Designing a nanobody against a cyanobacterial coiled-coil protein

The target is a coiled coil domain-containing protein from Cyanobacteriota.

Target sequence: MTLQNEKRQVYQDKVKAQLDKFNAQIDEMKAKANQAKADTALEYNNKLEEIYTKRDAAQAKLEELQKASEQAWGEMQVGFEKAWKELNTAFESAVAKLK

Starting nanobody, numbered sequentially: QVQLQESGGGLVQSGGSLRLSCAASRNIFHFPEVGWYRQAPGNQRELVASINFVDITEYVDSVKGRFTISRDIAENTVYLQMNSLNPEDTAVYYCKGRDIEGDSIVDYWGKGTQVTVSS

Structure prediction before any mutation:
């Protein structure tokens, strides 16, 4: 494994760890939705659907990054970072609205 | 639009220490990368240290072991701790934030803070 491949693997591992942490936060939000009154539960579930969509997009981009050729890796990294920003924005919006 | 403001520069004796701060007008923890660059007279601006959104850091070889980049997400601030300073470290130090806005990469720069290391 080349030095460049080692650096790329470290990045991918750290990004995966951040997604795993985000998934745990989403599970907490789902648990709150399951315990909420009906109208509050509807708001939680609507926000969760948006978050799941963005999470799946970020996960798909991570998988593309893990499989990217050396030539394409930089473009895949930018694509993932865009998806990550969109996911984080959706989550922050959900937390703000459901407080 | 993000505004970056450096502080903490000044005159210091060789072997001394300074801590630079870069305060951001908005939340910067979503930025793919934030960093410090420096420019001495007659030279091109060069990377000194950077930190990305997953806390991976990079340093130019000449500052490794002496400089430490860090960030305080709650305060929207990036720091550069500079130890064991020598005259070759004399430069204007700039804070840079790299963001993705839509489909474009956007770089934000501070106005710079002077660091002068006397022998």
């Amino acid at each position: 494994m080349t030095l460049q491949n080692e650096k790329r693997q470290v990045y991918q591992d750290k990004v995966k760890a951040q997604l795993d942490k985000f998934n745990a936060q989403i599970d907490e939000m789902k648990a709150k939705a399951n315990q909420a009154k009906a109208d509050t539960a509807l708001e939680y579930n609507n926000k969760l659907e948006e978050i799941y969509t963005k999470r799946d997009a970020a996960q798909a981009k991570l998988e593309e990054l893990q499989k990217a050729s050396e030539q394409a890796w930089g473009e895949m990294q930018v694509g993932f970072e865009k998806a990550w920003k969109e996911l984080n924005t959706a989550f922050e919006s959900a937390v703000a609205k459901l407080k | 639009q993000v505004q970056l403001q450096e502080s903490g520069g000044g005159l210091v004796q060789s072997g001394g220490s300074l801590r630079l701060s870069c305060a951001a007008s908005r939340n910067i923890f979503h930025f793919p990368e934030v960093g410090w660059y420096r420019q001495a007279p007659g030279n091109q601006r060069e990377l000194v240290a950077s930190i990305n959104f997953v806390d991976i850091t990079e340093y130019v070889d000449s500052v490794k072991g002496r400089f430490t980049i860090s960030r305080d997400i709650a305060e929207n601030t990036v720091y550069l701790q500079m130890n064991s300073l020598n005259p070759e470290d004399t430069a204007v130090y700039y804070c840079k934030g790299r963001d993705i806005e839509g489909d474009s990469i956007v770089d934000y720069w501070g106005k710079g803070t002077q660091v002068t290391v006397s022998s």

Every structure here, and every gain or loss in binding, is computed rather than measured.

What happens to binding when the nanobody carries N27R+H30N? It is predicted to improve. In CDR1, N27 only grazes target E92, whereas the longer, positively charged R27 forms a salt bridge with it. N30 gives up the histidine's packing against target N88 but keeps a hydrogen bond there, and binder I100 picks up contact with target V78. The new charge pair plausibly helps, though the mutations are not tested separately. This variant becomes the current lead.

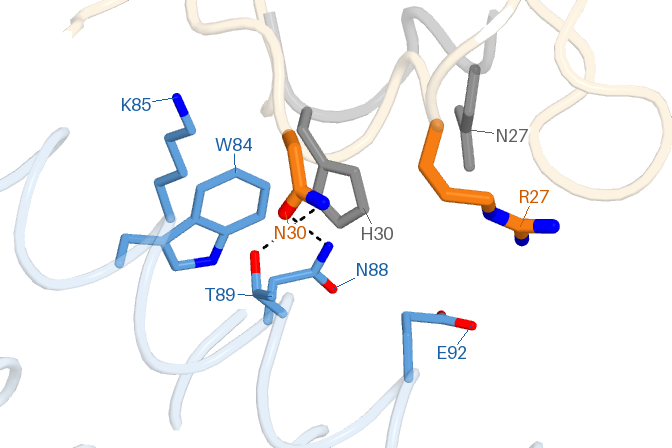
N27R+H30N near target N88 and E92, with old side chains gray, new ones orange and target residues blue. Dashes in these pictures mark polar contacts in a single prediction; the description keeps to bonds found in a majority of the models.

Is the I100V+G102Q variant a stronger binder than the current lead, or a weaker one? A weaker one, by prediction. In CDR3, I100 rests against target V78, E81 and K82, and its backbone hydrogen-bonds to K85. The shorter valine keeps only V78, while Q102, like the glycine before it, merely brushes K82. Lost packing may explain the drop, and the lead stands.

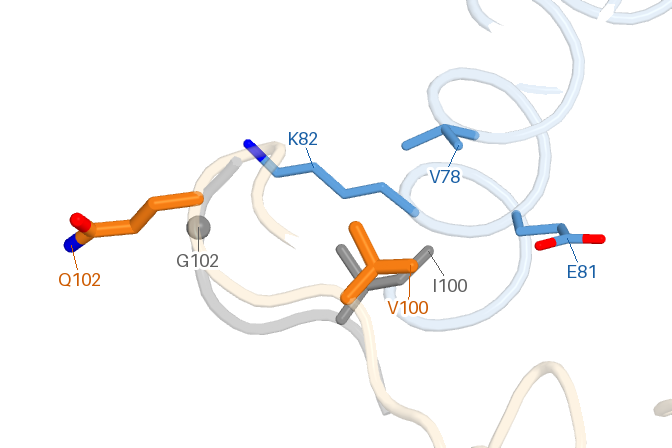
I100V+G102Q beside target V78, E81 and K82.

Would F29S+R98K help or hurt the interaction? Help, in the model. F29 in CDR1 lies against target W84 and N88; serine trades that packing for a backbone hydrogen bond to N88 and a hydrogen bond to E92. In CDR3, R98 has no lasting contact, but K98 forms a salt bridge with target E81. Polar partners seem to suit these spots, and both mutations join the lead.

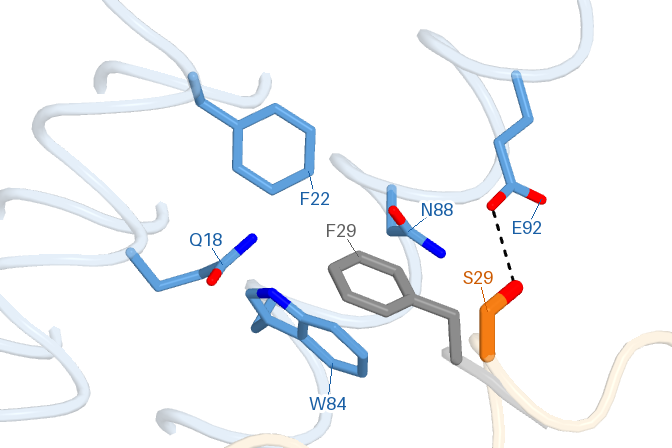
F29S near target W84, N88 and E92.

In which direction does R27F+I56V+I100T+G102I push predicted binding? Sharply downward. The variant cannot be placed reliably on the target, so only the old contacts offer clues. Phenylalanine cannot replace R27's salt bridge to target E92, and smaller side chains may weaken the packing of I56 on target Y11 and K14 and of I100 around V78. Isoleucine could also strain the backbone at G102, which hydrogen-bonds to target K82. None is kept.

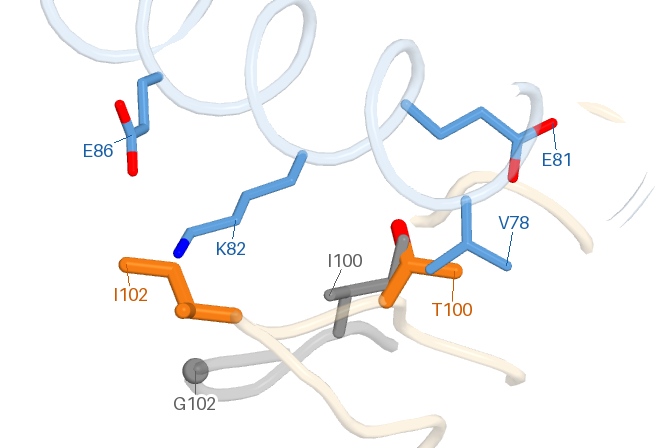
I100T+G102I laid onto the lead's pose, near target V78, E81 and K82.

How does binding respond to D99S+D103S? It is predicted to deteriorate badly. These CDR3 aspartates form salt bridges with target K85 and K82, respectively. Neutral S99 hardly reaches K85, and S103 has no stable contact. Binder N30 gains contact with K85, but S29 loses its backbone bond to target N88. The target's lysines appear to need negative partners, so the aspartates stay.

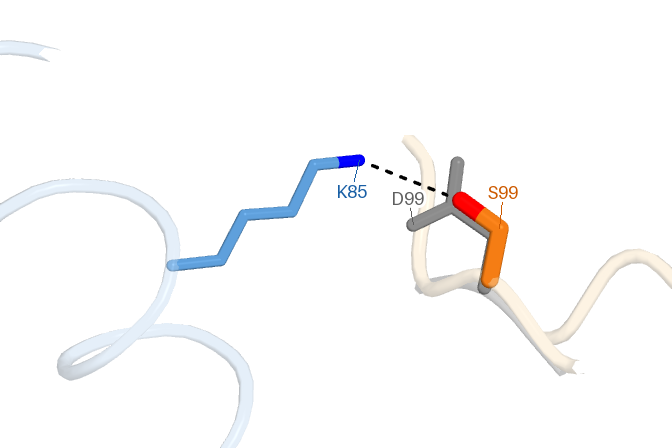
D99S beside target K85.

Should we expect S29G+I100V to bind more strongly than the lead, or more weakly? More weakly, according to the prediction. G29 only skims target W84 and N88, without serine's hydrogen bonds to N88 and E92. V100 this time keeps target K82 and the backbone bond to K85, but loses V78 and E81. Each smaller residue gives something up, and the lead is unchanged.

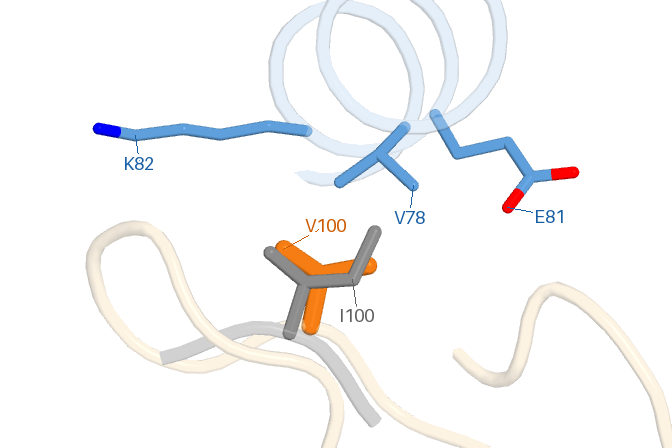
I100V beside target V78, E81 and K82.

Does V54Y+I56M+E58Y+I100W help or hurt? It is predicted to hurt greatly, leaving no trustworthy model of the complex. In the lead's CDR2, V54 sits against target K14 and V15, I56 against Y11 and K14, and E58 forms a salt bridge with K7. Tyrosine removes that negative charge, and large rings at 54 and 100 may crowd the target helices. The variant is dropped.

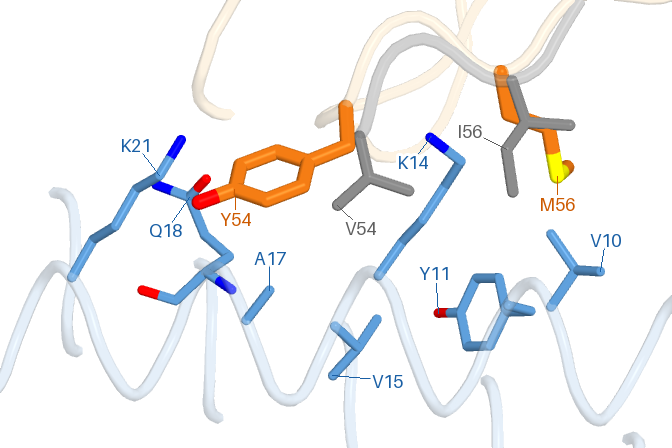
V54Y+I56M laid onto the lead's pose, near target Y11, K14 and V15.

Which way does V54D+D99Q move binding? Steeply down, the model suggests, with no dependable placement. Aspartate might seem a good match for target K14, but it puts a charge where valine also touches hydrophobic V15. Glutamine, meanwhile, cannot form D99's salt bridge to target K85. Either could be responsible, and neither is retained.

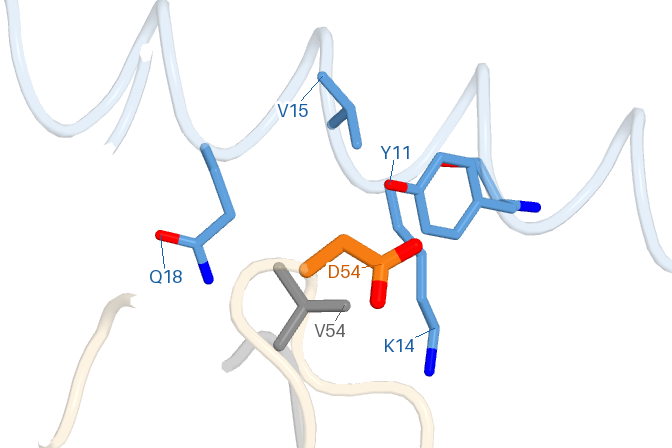
V54D near target K14 and V15.

What becomes of binding with P32R+V34M+K98T+D99E? It is predicted to improve. In CDR1, R32 keeps proline's packing against target E81 and adds a salt bridge, perhaps replacing the one lost as K98 becomes threonine. E99 preserves the salt bridge to target K85, and its longer side chain also lies against that lysine. Position 34 makes no steady contact before or after. Elsewhere, binder N30 gains contact with K85, and S29 loses its backbone bond to target N88. No single mutation can take the credit, and all four enter the lead.

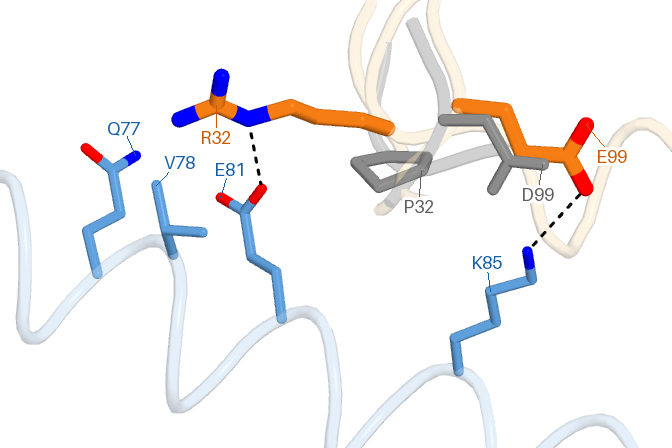
P32R+D99E beside target E81 and K85.

Is R27A+F53K+V54D+D103M stronger or weaker than this new lead? Far weaker, by prediction, and its position on the target is uncertain. F53 in CDR2 nestles among target Y11, V15, F80, E81 and W84, a mostly hydrophobic patch. The variant puts charges both there and at neighboring V54, while removing the side chains that pair with target E92 and K82. With so many possible causes none can be singled out, and the lead stays.

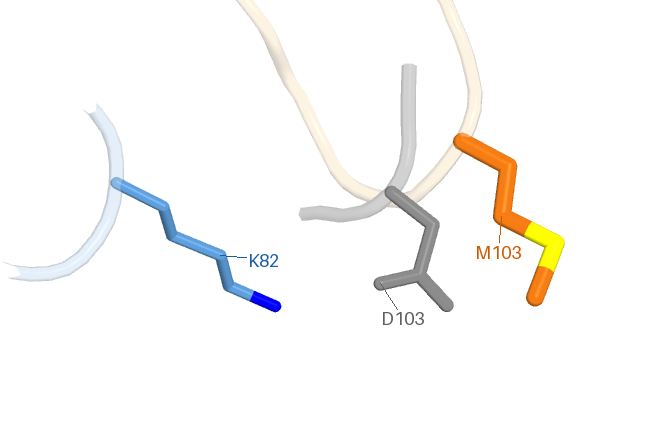
D103M laid onto the lead's pose, beside target K82.

Would F53K+D103Q, on their own, help or hurt? Hurt severely, the model says, again without a credible complex. Although target E81 is nearby, lysine is probably a poor substitute for a ring among aromatic neighbors. Q103 also lacks the charge that pairs with target K82. Both are discarded.

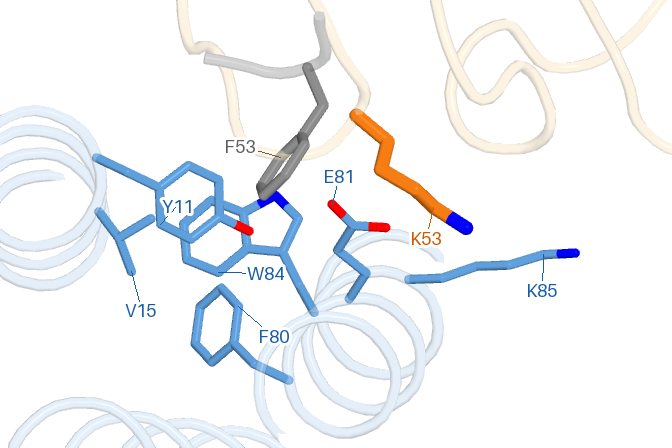
F53K among target Y11, V15, F80, E81 and W84.

Where does S29R+N52F+F53S+I100L send predicted binding? Far downward, with no reliable arrangement to inspect. Serine at 53 would leave the hydrophobic patch largely uncovered, and phenylalanine at 52, where asparagine only grazes target Y11, evidently does not make up for the changes. R29 may disturb serine's hydrogen bonds to target N88 and E92, while leucine reshapes the contact at 100. The lead holds.

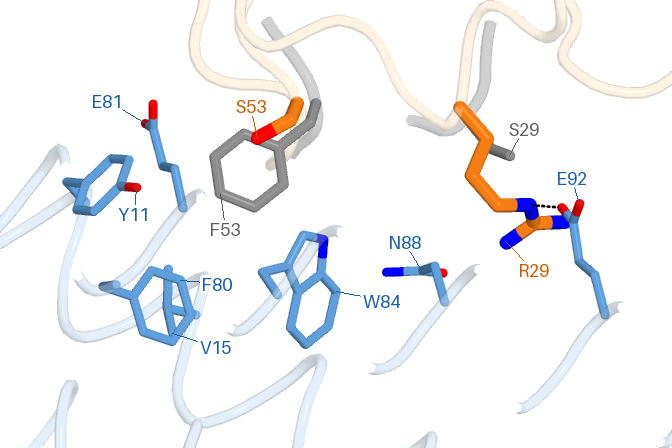
S29R+F53S near target Y11, W84, N88 and E92.

What happens when the binder carries S29Y+E99L? Predicted binding deteriorates markedly. Y29 lies against target N88 and E92 and still hydrogen-bonds to E92, but no longer to N88. L99 loses both the packing and the salt bridge with target K85. The losses spread: binder N30 gives up its hydrogen bonds to target N88 and T89, and I100 its contact with K82. The missing charge is a likely contributor, as in earlier rounds, and the variant is set aside.

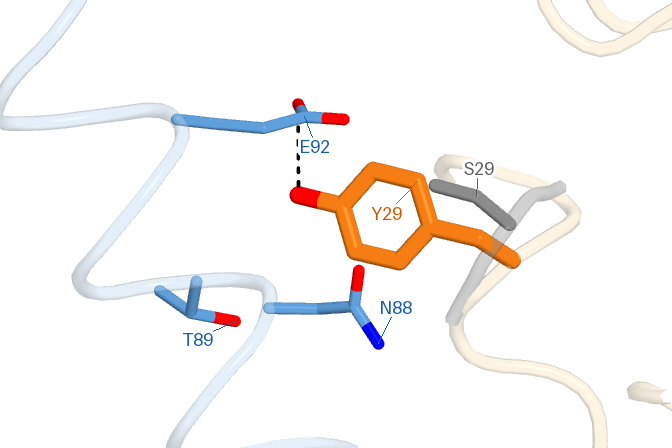
S29Y beside target N88, T89 and E92.

Does V54M+I100R make a stronger binder or a weaker one? A much weaker one is predicted, with no convincing fit to the target. Methionine is hydrophobic but may be too long for valine's place against target K14 and V15. R100 would bring positive charge close to target K82 and K85. Neither mutation is carried forward.

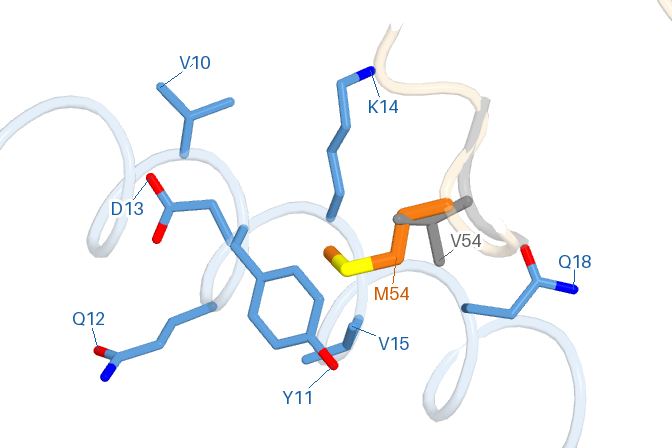
V54M laid onto the lead's pose, near target K14 and V15.

Is N30R+F53I+I56R+E99Q a help or a hindrance? A major hindrance in the model, which cannot settle on a complex. The arginines would approach target lysines, K85 from position 30 and K14 from 56. I53 stays hydrophobic but lacks the broad ring, and Q99 removes the charge facing K85. Any of these could matter, and the lead remains.

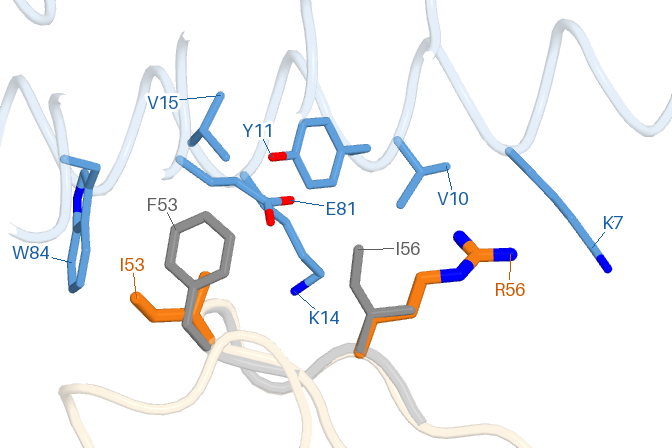
F53I+I56R laid onto the lead's pose, near target Y11, K14 and W84.

In which direction does N30Y+D103N push binding? Downward, by prediction. N30 touches target K85 and hydrogen-bonds to N88 and T89, whereas tyrosine only leans on T89. N103 reduces the salt bridge with target K82 to a hydrogen bond, and binder R26 now sits near the like-charged K85. The polar contacts appear poorer, so this variant is not kept.

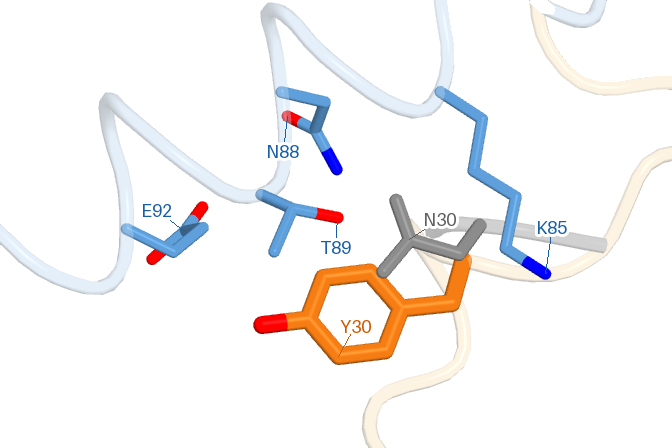
N30Y near target K85, N88 and T89.

The best design is therefore the lead from round nine, which differs from the start by N27R+F29S+H30N+P32R+V34M+R98T+D99E. It is predicted to bind far better than the starting nanobody, with a confidently modelled interface.

Final sequence: QVQLQESGGGLVQSGGSLRLSCAASRRISNFREMGWYRQAPGNQRELVASINFVDITEYVDSVKGRFTISRDIAENTVYLQMNSLNPEDTAVYYCKGTEIEGDSIVDYWGKGTQVTVSS

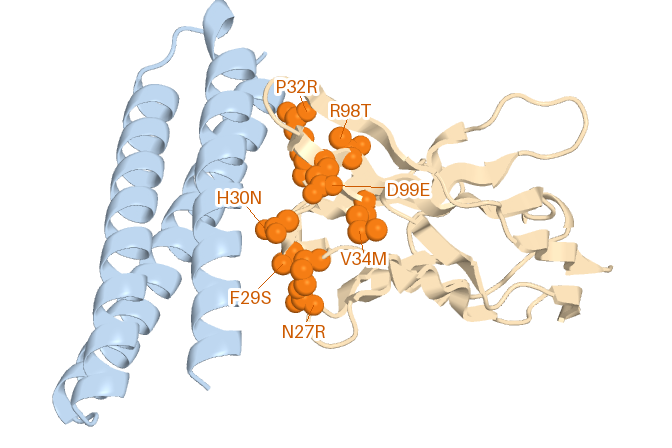
The whole final complex, with the target pale blue, the binder pale orange and side chains that differ from the start as orange spheres.

The predictions favor a hydrophobic anchor supported by matched charges. Binder F53 supplies an aromatic ring for the patch around target Y11, V15, F80 and W84, with compact, branched V54 and I56 alongside, and I100 rests against target E81 and K82. Acidic residues at binder 99, 103 and 58 meet target K85, K82 and K7, while arginines at 27 and 32 meet target E92 and E81. Small polar side chains at 29 and 30 supply hydrogen bonds around target N88, T89 and E92.

The predictions disfavor neutralizing 99 or 103, replacing the ring at 53, adding bulk or charge at 54, exchanging I100, and placing large residues at 29 or 30. Because every round combines mutations, these preferences are inferences, best supported where several variants point the same way.